The target is a bacterial PASTA domain-containing protein.

Target sequence: MKVTVNKTEIEIFQGATVGDAIRAYYSFHGQRVPSPLPEAEDAYGNRVAHDGALTEGSRLTVNVSFPD

Starting nanobody, numbered sequentially along its chain: EVQLLESGGGLVQPGGSLRLSCAASGFSFDDYEDSWVRQAPGKGPEWVSGINWDGDNTYYADSVQGRFTISRDNSKNTLYLQMNSLRAEDTAVYYCARVDYSIDSSTGTLIVSESRGQGTLVTVSS

Predicted structure:
Amino acid sequence: MKVTVNKTEIEIFQGATVGDAIRAYYSFHGQRVPSPLPEAEDAYGNRVAHDGALTEGSRLTVNVSFPD
Amino acid sequence: EVQLLESGGGLVQPGGSLRLSCAASGFSFDDYEDSWVRQAPGKGPEWVSGINWDGDNTYYADSVQGRFTISRDNSKNTLYLQMNSLRAEDTAVYYCARVDYSIDSSTGTLIVSESRGQGTLVTVSS
């Protein structure tokens, strides 16, 4: 399924969670995955749980600061 | 394709310790992360701990920080979870998982795939 995190397109396995997408986003940028994970928001600005399920076309925003 | 097999589960008293093992076989890409995920009866899966392929970066959920230690022995292609100071709430089926990362060179898309073992039961009860 295809999702985005901060405009980065990710093709991820079925059954993946919001947390899985955030960890993949950090891996894409070569960065250490923080603990706890940063808060994520959906396309409407609603906070979403890290254990929340992803769906095809999910668009997530996380507030992170690292070079890209 | 990578295949994962967990072992080391069992019954332990609160405050006790267990060490889980996960034997990996088959092919993986060079960029991957291994993790432990647990599922308590009647609950959804909970990510517990992760380690990258070179072992320099380890990660823990807040619920296990300071009690659990993830490690890997590359000569045996085996992942470990040392669980100390166990509590009743740690009771779950523990799965190891390998998440492989690759980039589609034609599109630049990050490709994320997962392999997961069958699980090993840990019961913490007095």

All structures here are computer models, and every effect on binding is predicted from them rather than measured.

What happens when the binder changes Tyr101 to Trp and Gly108 to Tyr? The mutant scores far below the starting design, which remains the current lead. Tyr101, in the CDR3 loop, rested against the target's helical Ala24 and Ser27, while Gly108 only grazed target Phe28. The larger rings may crowd this helix, but the mutant has no reliable pose to confirm it.

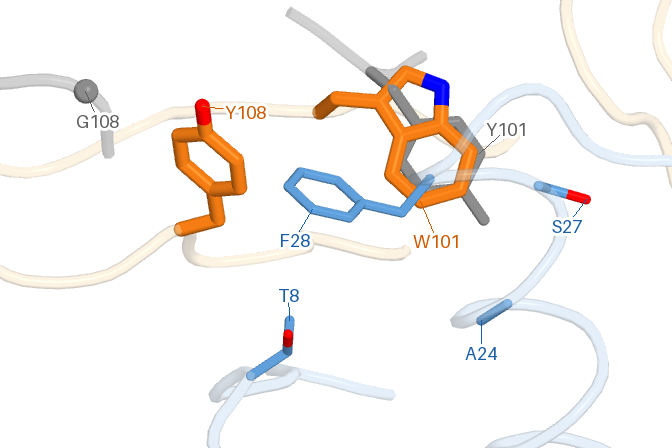
Tyr101 to Trp and Gly108 to Tyr with target Thr8, Ala24, Ser27 and Phe28, showing old side chains gray, new ones orange and target residues blue. Each close-up shows one of several predicted models, with close polar atoms joined by dashes; the discussion ignores those that don't recur across predictions.

How about Asp56 to Ile in CDR2, with Val112 to Thr in CDR3? This pair is predicted to impair binding severely. Asp56 hardly met target Arg32, but Val112 made backbone hydrogen bonds with target Glu11 and Phe13 and packed against Ile12 and Phe13. Threonine's hydroxyl may suit that greasy spot poorly, though the new contacts are uncertain.

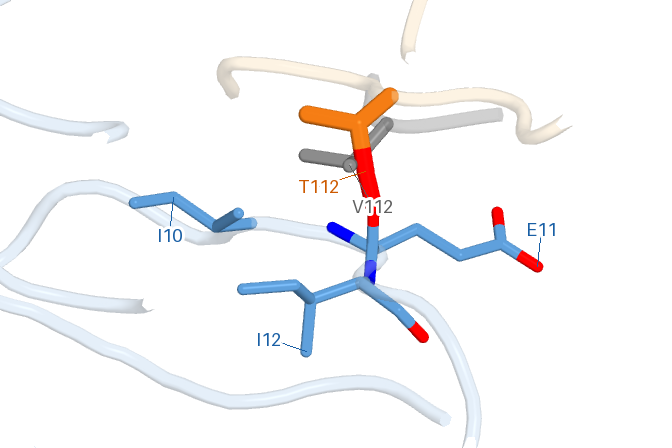
Val112 to Thr, with target Ile10, Glu11 and Ile12.

What do Tyr101 to Leu and Glu114 to Val, both in CDR3, do? They are expected to hurt greatly. The original residues lay against the target's helix and Phe13, respectively. Shorter side chains might not reach as well, but no dependable pose emerges.

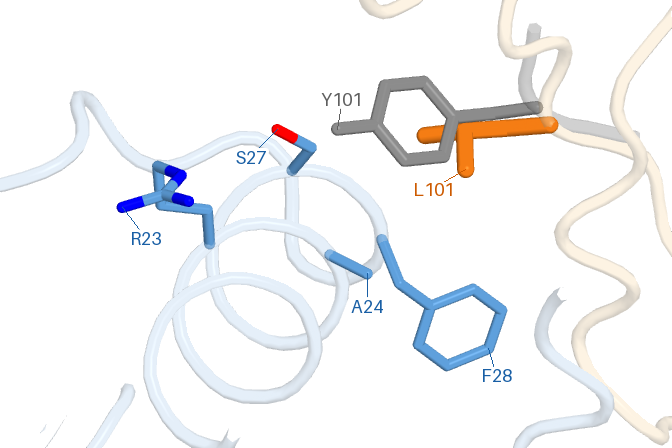
Tyr101 to Leu, with target Arg23, Ala24, Ser27 and Phe28.

How does Tyr101 to His fare alongside Ile103 to Met? It scores about level with the current lead, which is kept. His101 preserves the packing against target Ala24 and Ser27 and adds a hydrogen bond to Ser27, while Met103 takes over isoleucine's contact with target Phe28. The extra bond may merely replace one with water.

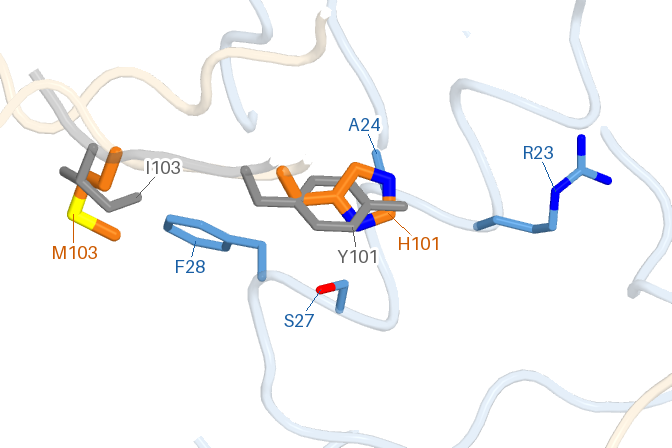
Tyr101 to His and Ile103 to Met, with target Ala24, Ser27 and Phe28.

What follows from Ile111 to His and Glu114 to Tyr? The mutant is predicted to bind far more weakly. These CDR3 positions leaned on target Glu11 and Phe13, respectively. Rings may fit badly so near the backbone pairing, though the model cannot place this binder with confidence.

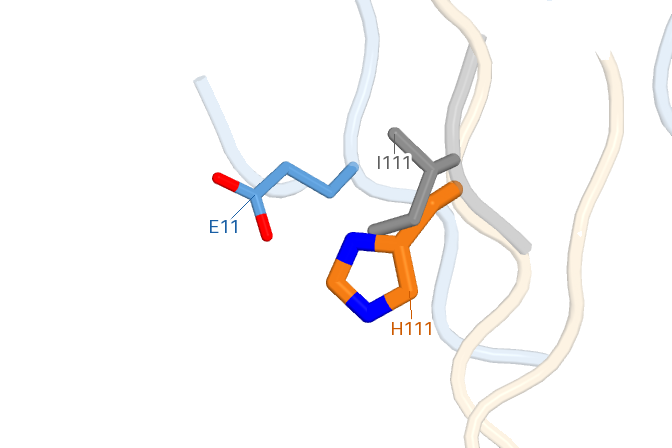
Ile111 to His, with target Glu11.

And Tyr101 to Arg with Ile111 to Phe? Together they are predicted to diminish binding sharply. A flexible, charged chain replaces the ring against the target helix, and a bulky ring replaces the isoleucine beside target Glu11. Without a trustworthy pose, either could be responsible.

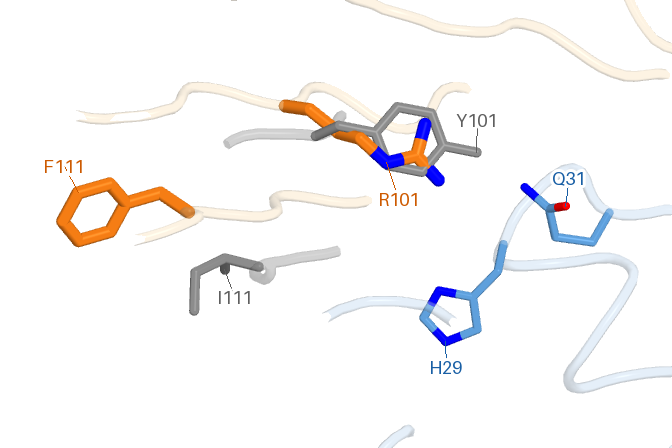
Tyr101 to Arg and Ile111 to Phe, with target His29 and Gln31 and the old binder overlaid on the new pose.

Does it matter if Tyr101 goes to Ala and Ile103 to Trp? Predicted binding hardly changes, and the current lead stays. Ala101 loses tyrosine's contacts with target Ala24 and Ser27, Trp103 still meets target Phe28, and binder Val112 now reaches Ala24. Packing elsewhere may offset the loss, so a ring at 101 is not always required.

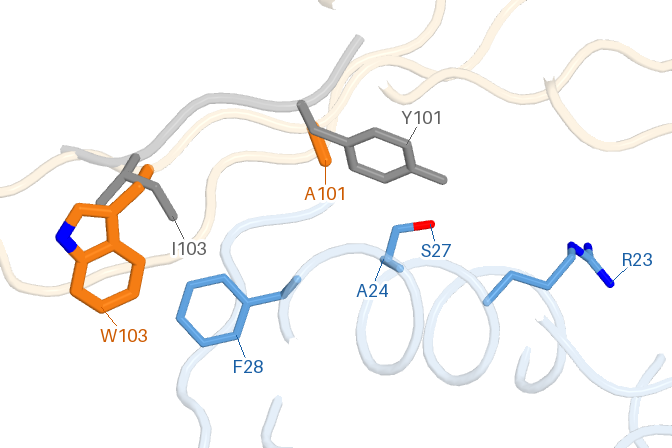
Tyr101 to Ala and Ile103 to Trp, with target Ala24, Ser27 and Phe28.

What about Tyr101 to Phe and Val112 to Ile? This mutant scores far below the current lead. Position 101, facing the target helix, loses only a hydroxyl, and position 112, against target Ile12 and Phe13, gains only a carbon. Valine's site may be tight, but the pose is unresolved and neither substitution is tested alone.

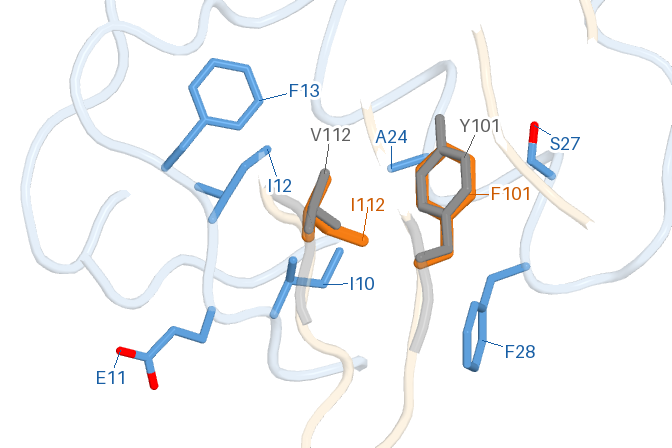
Val112 to Ile and Tyr101 to Phe, with target Ile12, Phe13, Ala24 and Ser27.

Where do Thr109 to Met and Leu110 to His, in CDR3, take the design? They are predicted to improve binding, and both enter the current lead. Met109 gives up threonine's hydrogen bond to target Glu9 and its contact with Ile10, keeps packing against Glu9 and Glu11, and reaches Lys2. His110 retains target Ile10, Phe28 and the backbone bond to Glu11, and gains Thr8, but loses Ala24 and the backbone bond to Glu9.

Binder Tyr101 and Val112 also pick up target Phe28 as Ile103 releases it. The benefit may come from this repacking, with histidine's flat, partly polar ring suiting the border between target Thr8 and its hydrophobic neighbours.

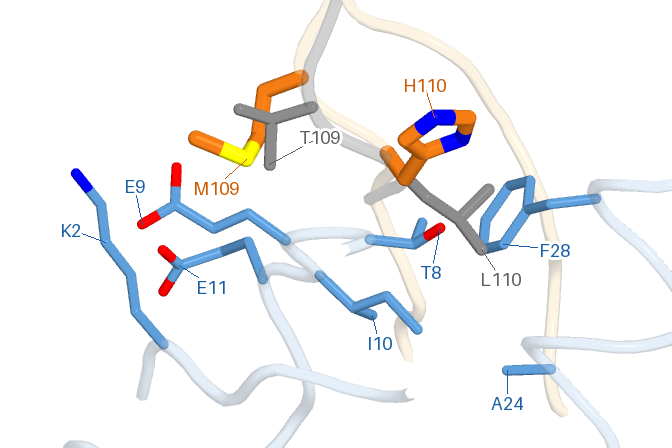
Thr109 to Met and Leu110 to His, with target Lys2, Thr8, Glu9, Ile10, Glu11 and Phe28.

What comes of Asp31 to Tyr in CDR1, plus Val112 to Ile? The pair is expected to hurt badly. Asp31 only brushed target Ser27, whereas Val112 nestled among target Ile10, Ile12, Phe13 and Phe28. No reliable pose results, and this second setback with Ile112 suggests there is little spare room.

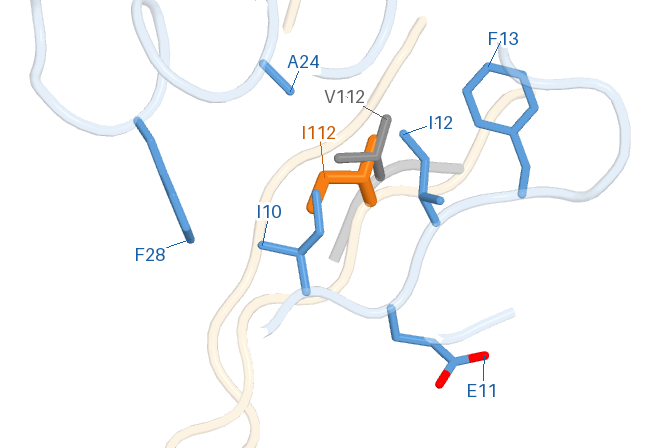
Val112 to Ile, with target Ile10, Ile12, Phe13 and Phe28.

How does the binder respond to Ile103 to Asn and His110 to Asp? It is predicted to bind much more weakly. Ile103 had no steady contact, but His110 lay against target Thr8, Ile10 and Phe28. A carboxylate could be unwelcome on that partly hydrophobic patch near target Glu9 and Glu11, although its placement is uncertain.

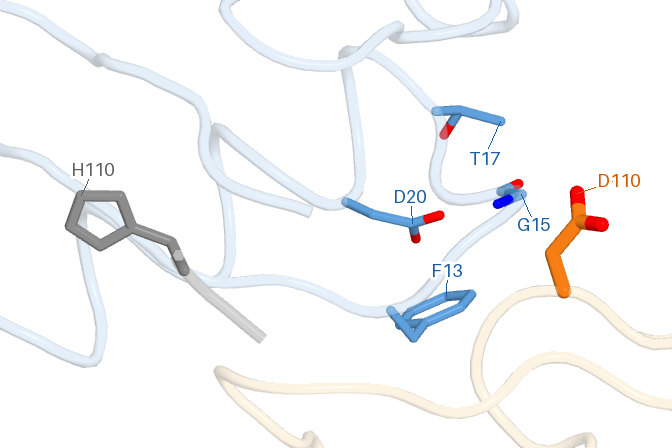
His110 to Asp, with target Phe13, Gly15, Thr17 and Asp20 and the old binder overlaid on the new pose.

What is the effect of Glu33 to Met in CDR1 and Glu114 to Met? They are predicted to impair binding greatly. Glu33 formed a salt bridge with target Arg23, which neutral methionine cannot make, and Glu114 touched target Phe13. The mutant's pose is too uncertain to show which change matters.

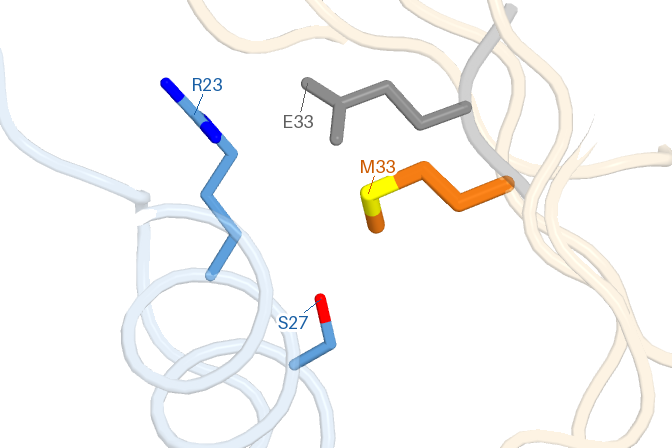
Glu33 to Met, with target Arg23 and Ser27.

What if Tyr59 goes to Thr in CDR2 and Ile111 to Asn? The mutant is predicted to bind more tightly and becomes the current lead. Thr59 keeps tyrosine's contact with target Ser35, while Asn111 only skims target Glu11, where isoleucine had packed.

The binder's Glu33 loses its salt bridge, but framework Trp47 now meets target Arg23. Binder Asp56 gains a backbone hydrogen bond to target Arg32, and binder Asn57 bonds to the backbone of target Val33. A smaller residue at 59 may let CDR2 settle against this target loop.

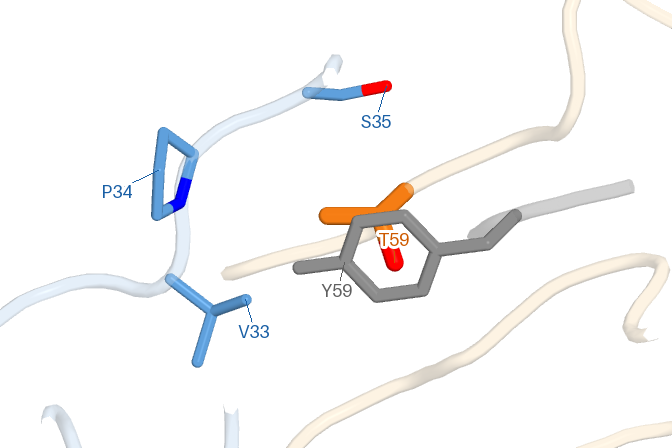
Tyr59 to Thr, with target Val33, Pro34 and Ser35.

How do Tyr101 to Glu and Ser113 to Lys in CDR3 compare? They score far below the current lead. Tyr101 covered target Ala24, Ser27 and Phe28, and Ser113 lightly touched target Phe13. Charges may be costly beside these largely nonpolar surfaces, but the model finds no convincing arrangement.

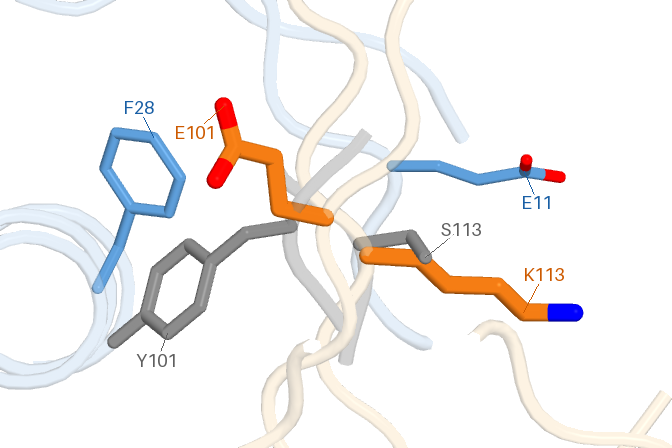
Tyr101 to Glu and Ser113 to Lys, with target Glu11 and Phe28.

And Ile103 to Val with Ser113 to Val? This pair is predicted to diminish binding. Position 103, back against target Phe28 in the current lead, keeps that contact, while Val113 makes no steady one. Binder Asn57 loses its hydrogen bond to target Arg32, and binder Val99 and Val112 lose target Phe13 and Ile10, respectively. The effect seems to spread beyond the substituted sites.

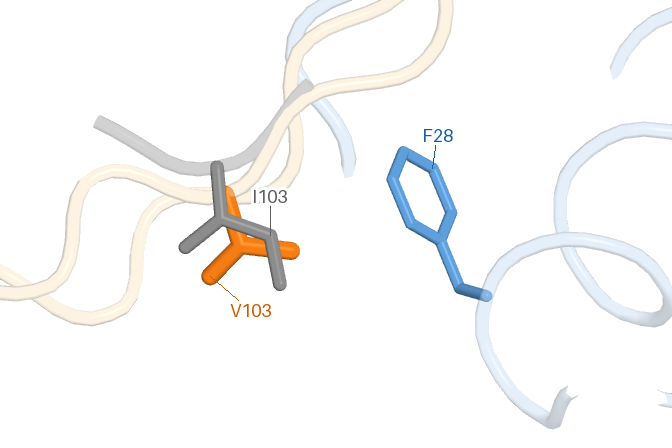
Ile103 to Val, with target Phe28.

What happens with Met109 to Thr and Asn111 to Ile, which restore the starting residues? They are predicted to boost binding, and both are carried forward. Thr109 sheds methionine's packing against target Lys2 and Glu9 and only grazes Glu11. Ile111, like asparagine, scarcely touches target Glu11 and Phe28. Binder Val112 gains target Ala24, while binder Ile103 loses Phe28. These contacts do not clearly explain the gain, but Met109 and Asn111 appear unnecessary.

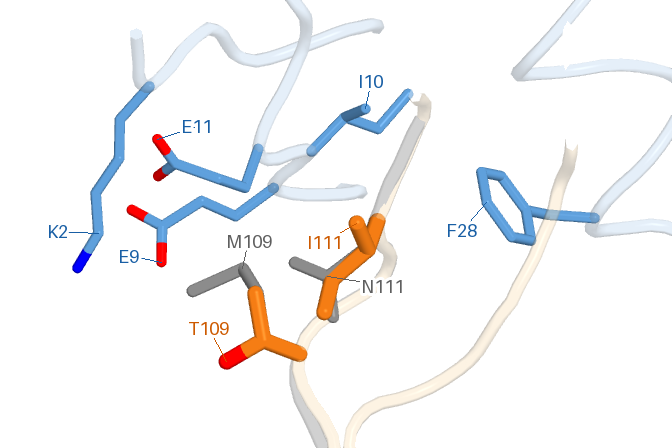
Met109 to Thr and Asn111 to Ile, with target Lys2, Glu9, Glu11 and Phe28.

What do Asp56 to Glu and Tyr101 to Ser bring? Much weaker binding is predicted. Position 56 loses its backbone bond to target Arg32, and position 101 leaves the target helix. The pose shifts, also breaking binder Asn57's bonds to target Arg32 and Val33 and binder Thr59's contact with Ser35. The helix and loop contacts may support each other.

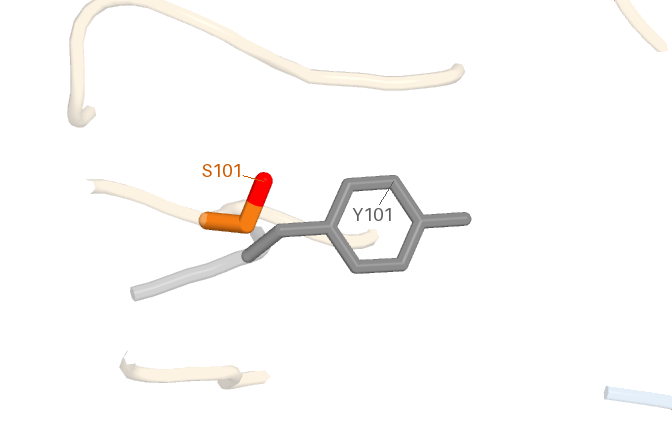
Tyr101 to Ser, with no target residue near enough to draw.

How about Tyr101 to Trp with Glu114 to Ile? The mutant scores far below the current lead. In a different pose, Trp101 keeps target Phe28 but loses Ala24 and Ser27. Ile114 keeps target Phe13 and adds Ile12 and a backbone bond to Glu11. These were partners of binder Val112, suggesting that CDR3 has slipped into a less favorable alignment.

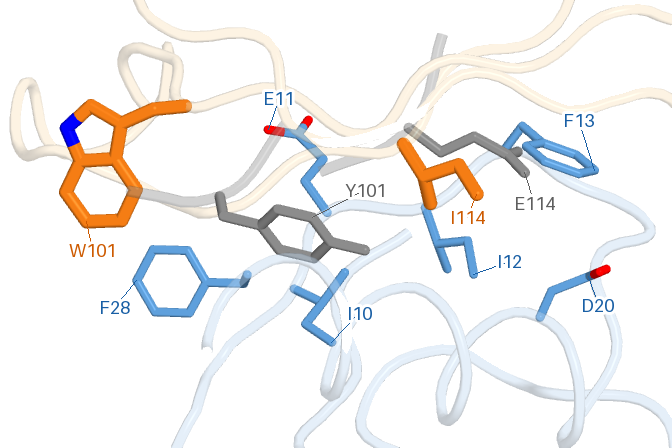
Glu114 to Ile and Tyr101 to Trp, with target Glu11, Ile12, Phe13 and Phe28.

What results from Asp56 to Gly and Tyr101 to Asn? They are expected to hurt severely. Glycine may loosen the backbone that bonded to target Arg32, and asparagine offers less surface than tyrosine for target Ala24, Ser27 and Phe28. No reliable pose is available to check either idea.

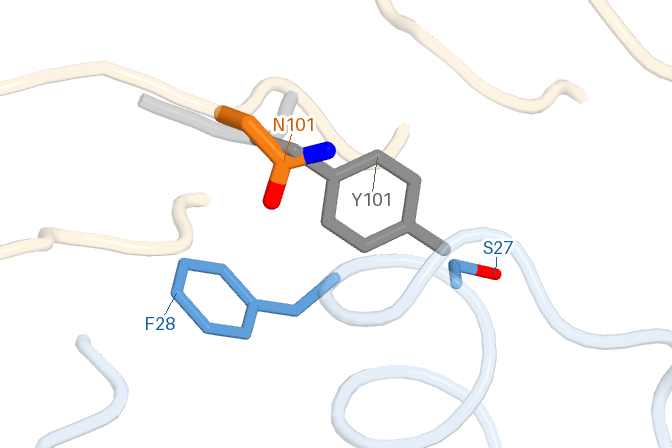
Tyr101 to Asn, with target Ser27 and Phe28.

The best design overall is the one that restores Thr109 and Ile111. It differs from the start only by Tyr59 to Thr and Leu110 to His, and it scores far above the start, with a confidently modelled interface. Neither substitution is tested alone, so the credit belongs to the pair.

Final sequence: EVQLLESGGGLVQPGGSLRLSCAASGFSFDDYEDSWVRQAPGKGPEWVSGINWDGDNTTYADSVQGRFTISRDNSKNTLYLQMNSLRAEDTAVYYCARVDYSIDSSTGTHIVSESRGQGTLVTVSS

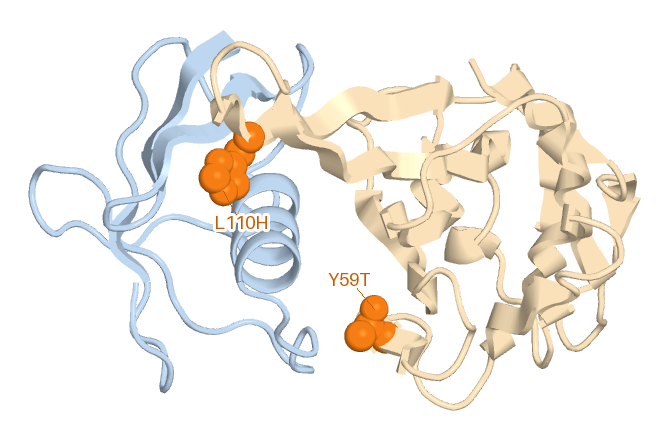
The final complex, with the target pale blue, the binder pale orange, and Tyr59 to Thr and Leu110 to His as orange spheres.

Against this target, the predictions favor a CDR3 that pairs its backbone with target Glu11 and Phe13. Binder position 112 suits a compact, hydrophobic valine among target Ile10, Ile12, Phe13, Ala24 and Phe28, and position 110 suits a histidine ring beside target Thr8, Ile10 and Phe28. Binder Tyr101 covers the helix, while Val99 and Glu114 meet target Phe13. In CDR2, they favor polar Asp56 and Asn57 and a small Thr59 along the target loop from Arg32 to Ser35, with framework Trp47 against target Arg23.

The predictions disfavor larger or polar residues at binder position 112, aspartate at 110, and replacing Asp56 or Glu114. They also disfavor most changes at 101, where only histidine paired with Met103 and alanine paired with Trp103 hold level. Each of these cautions rests on paired substitutions, so the share due to any single residue remains an inference.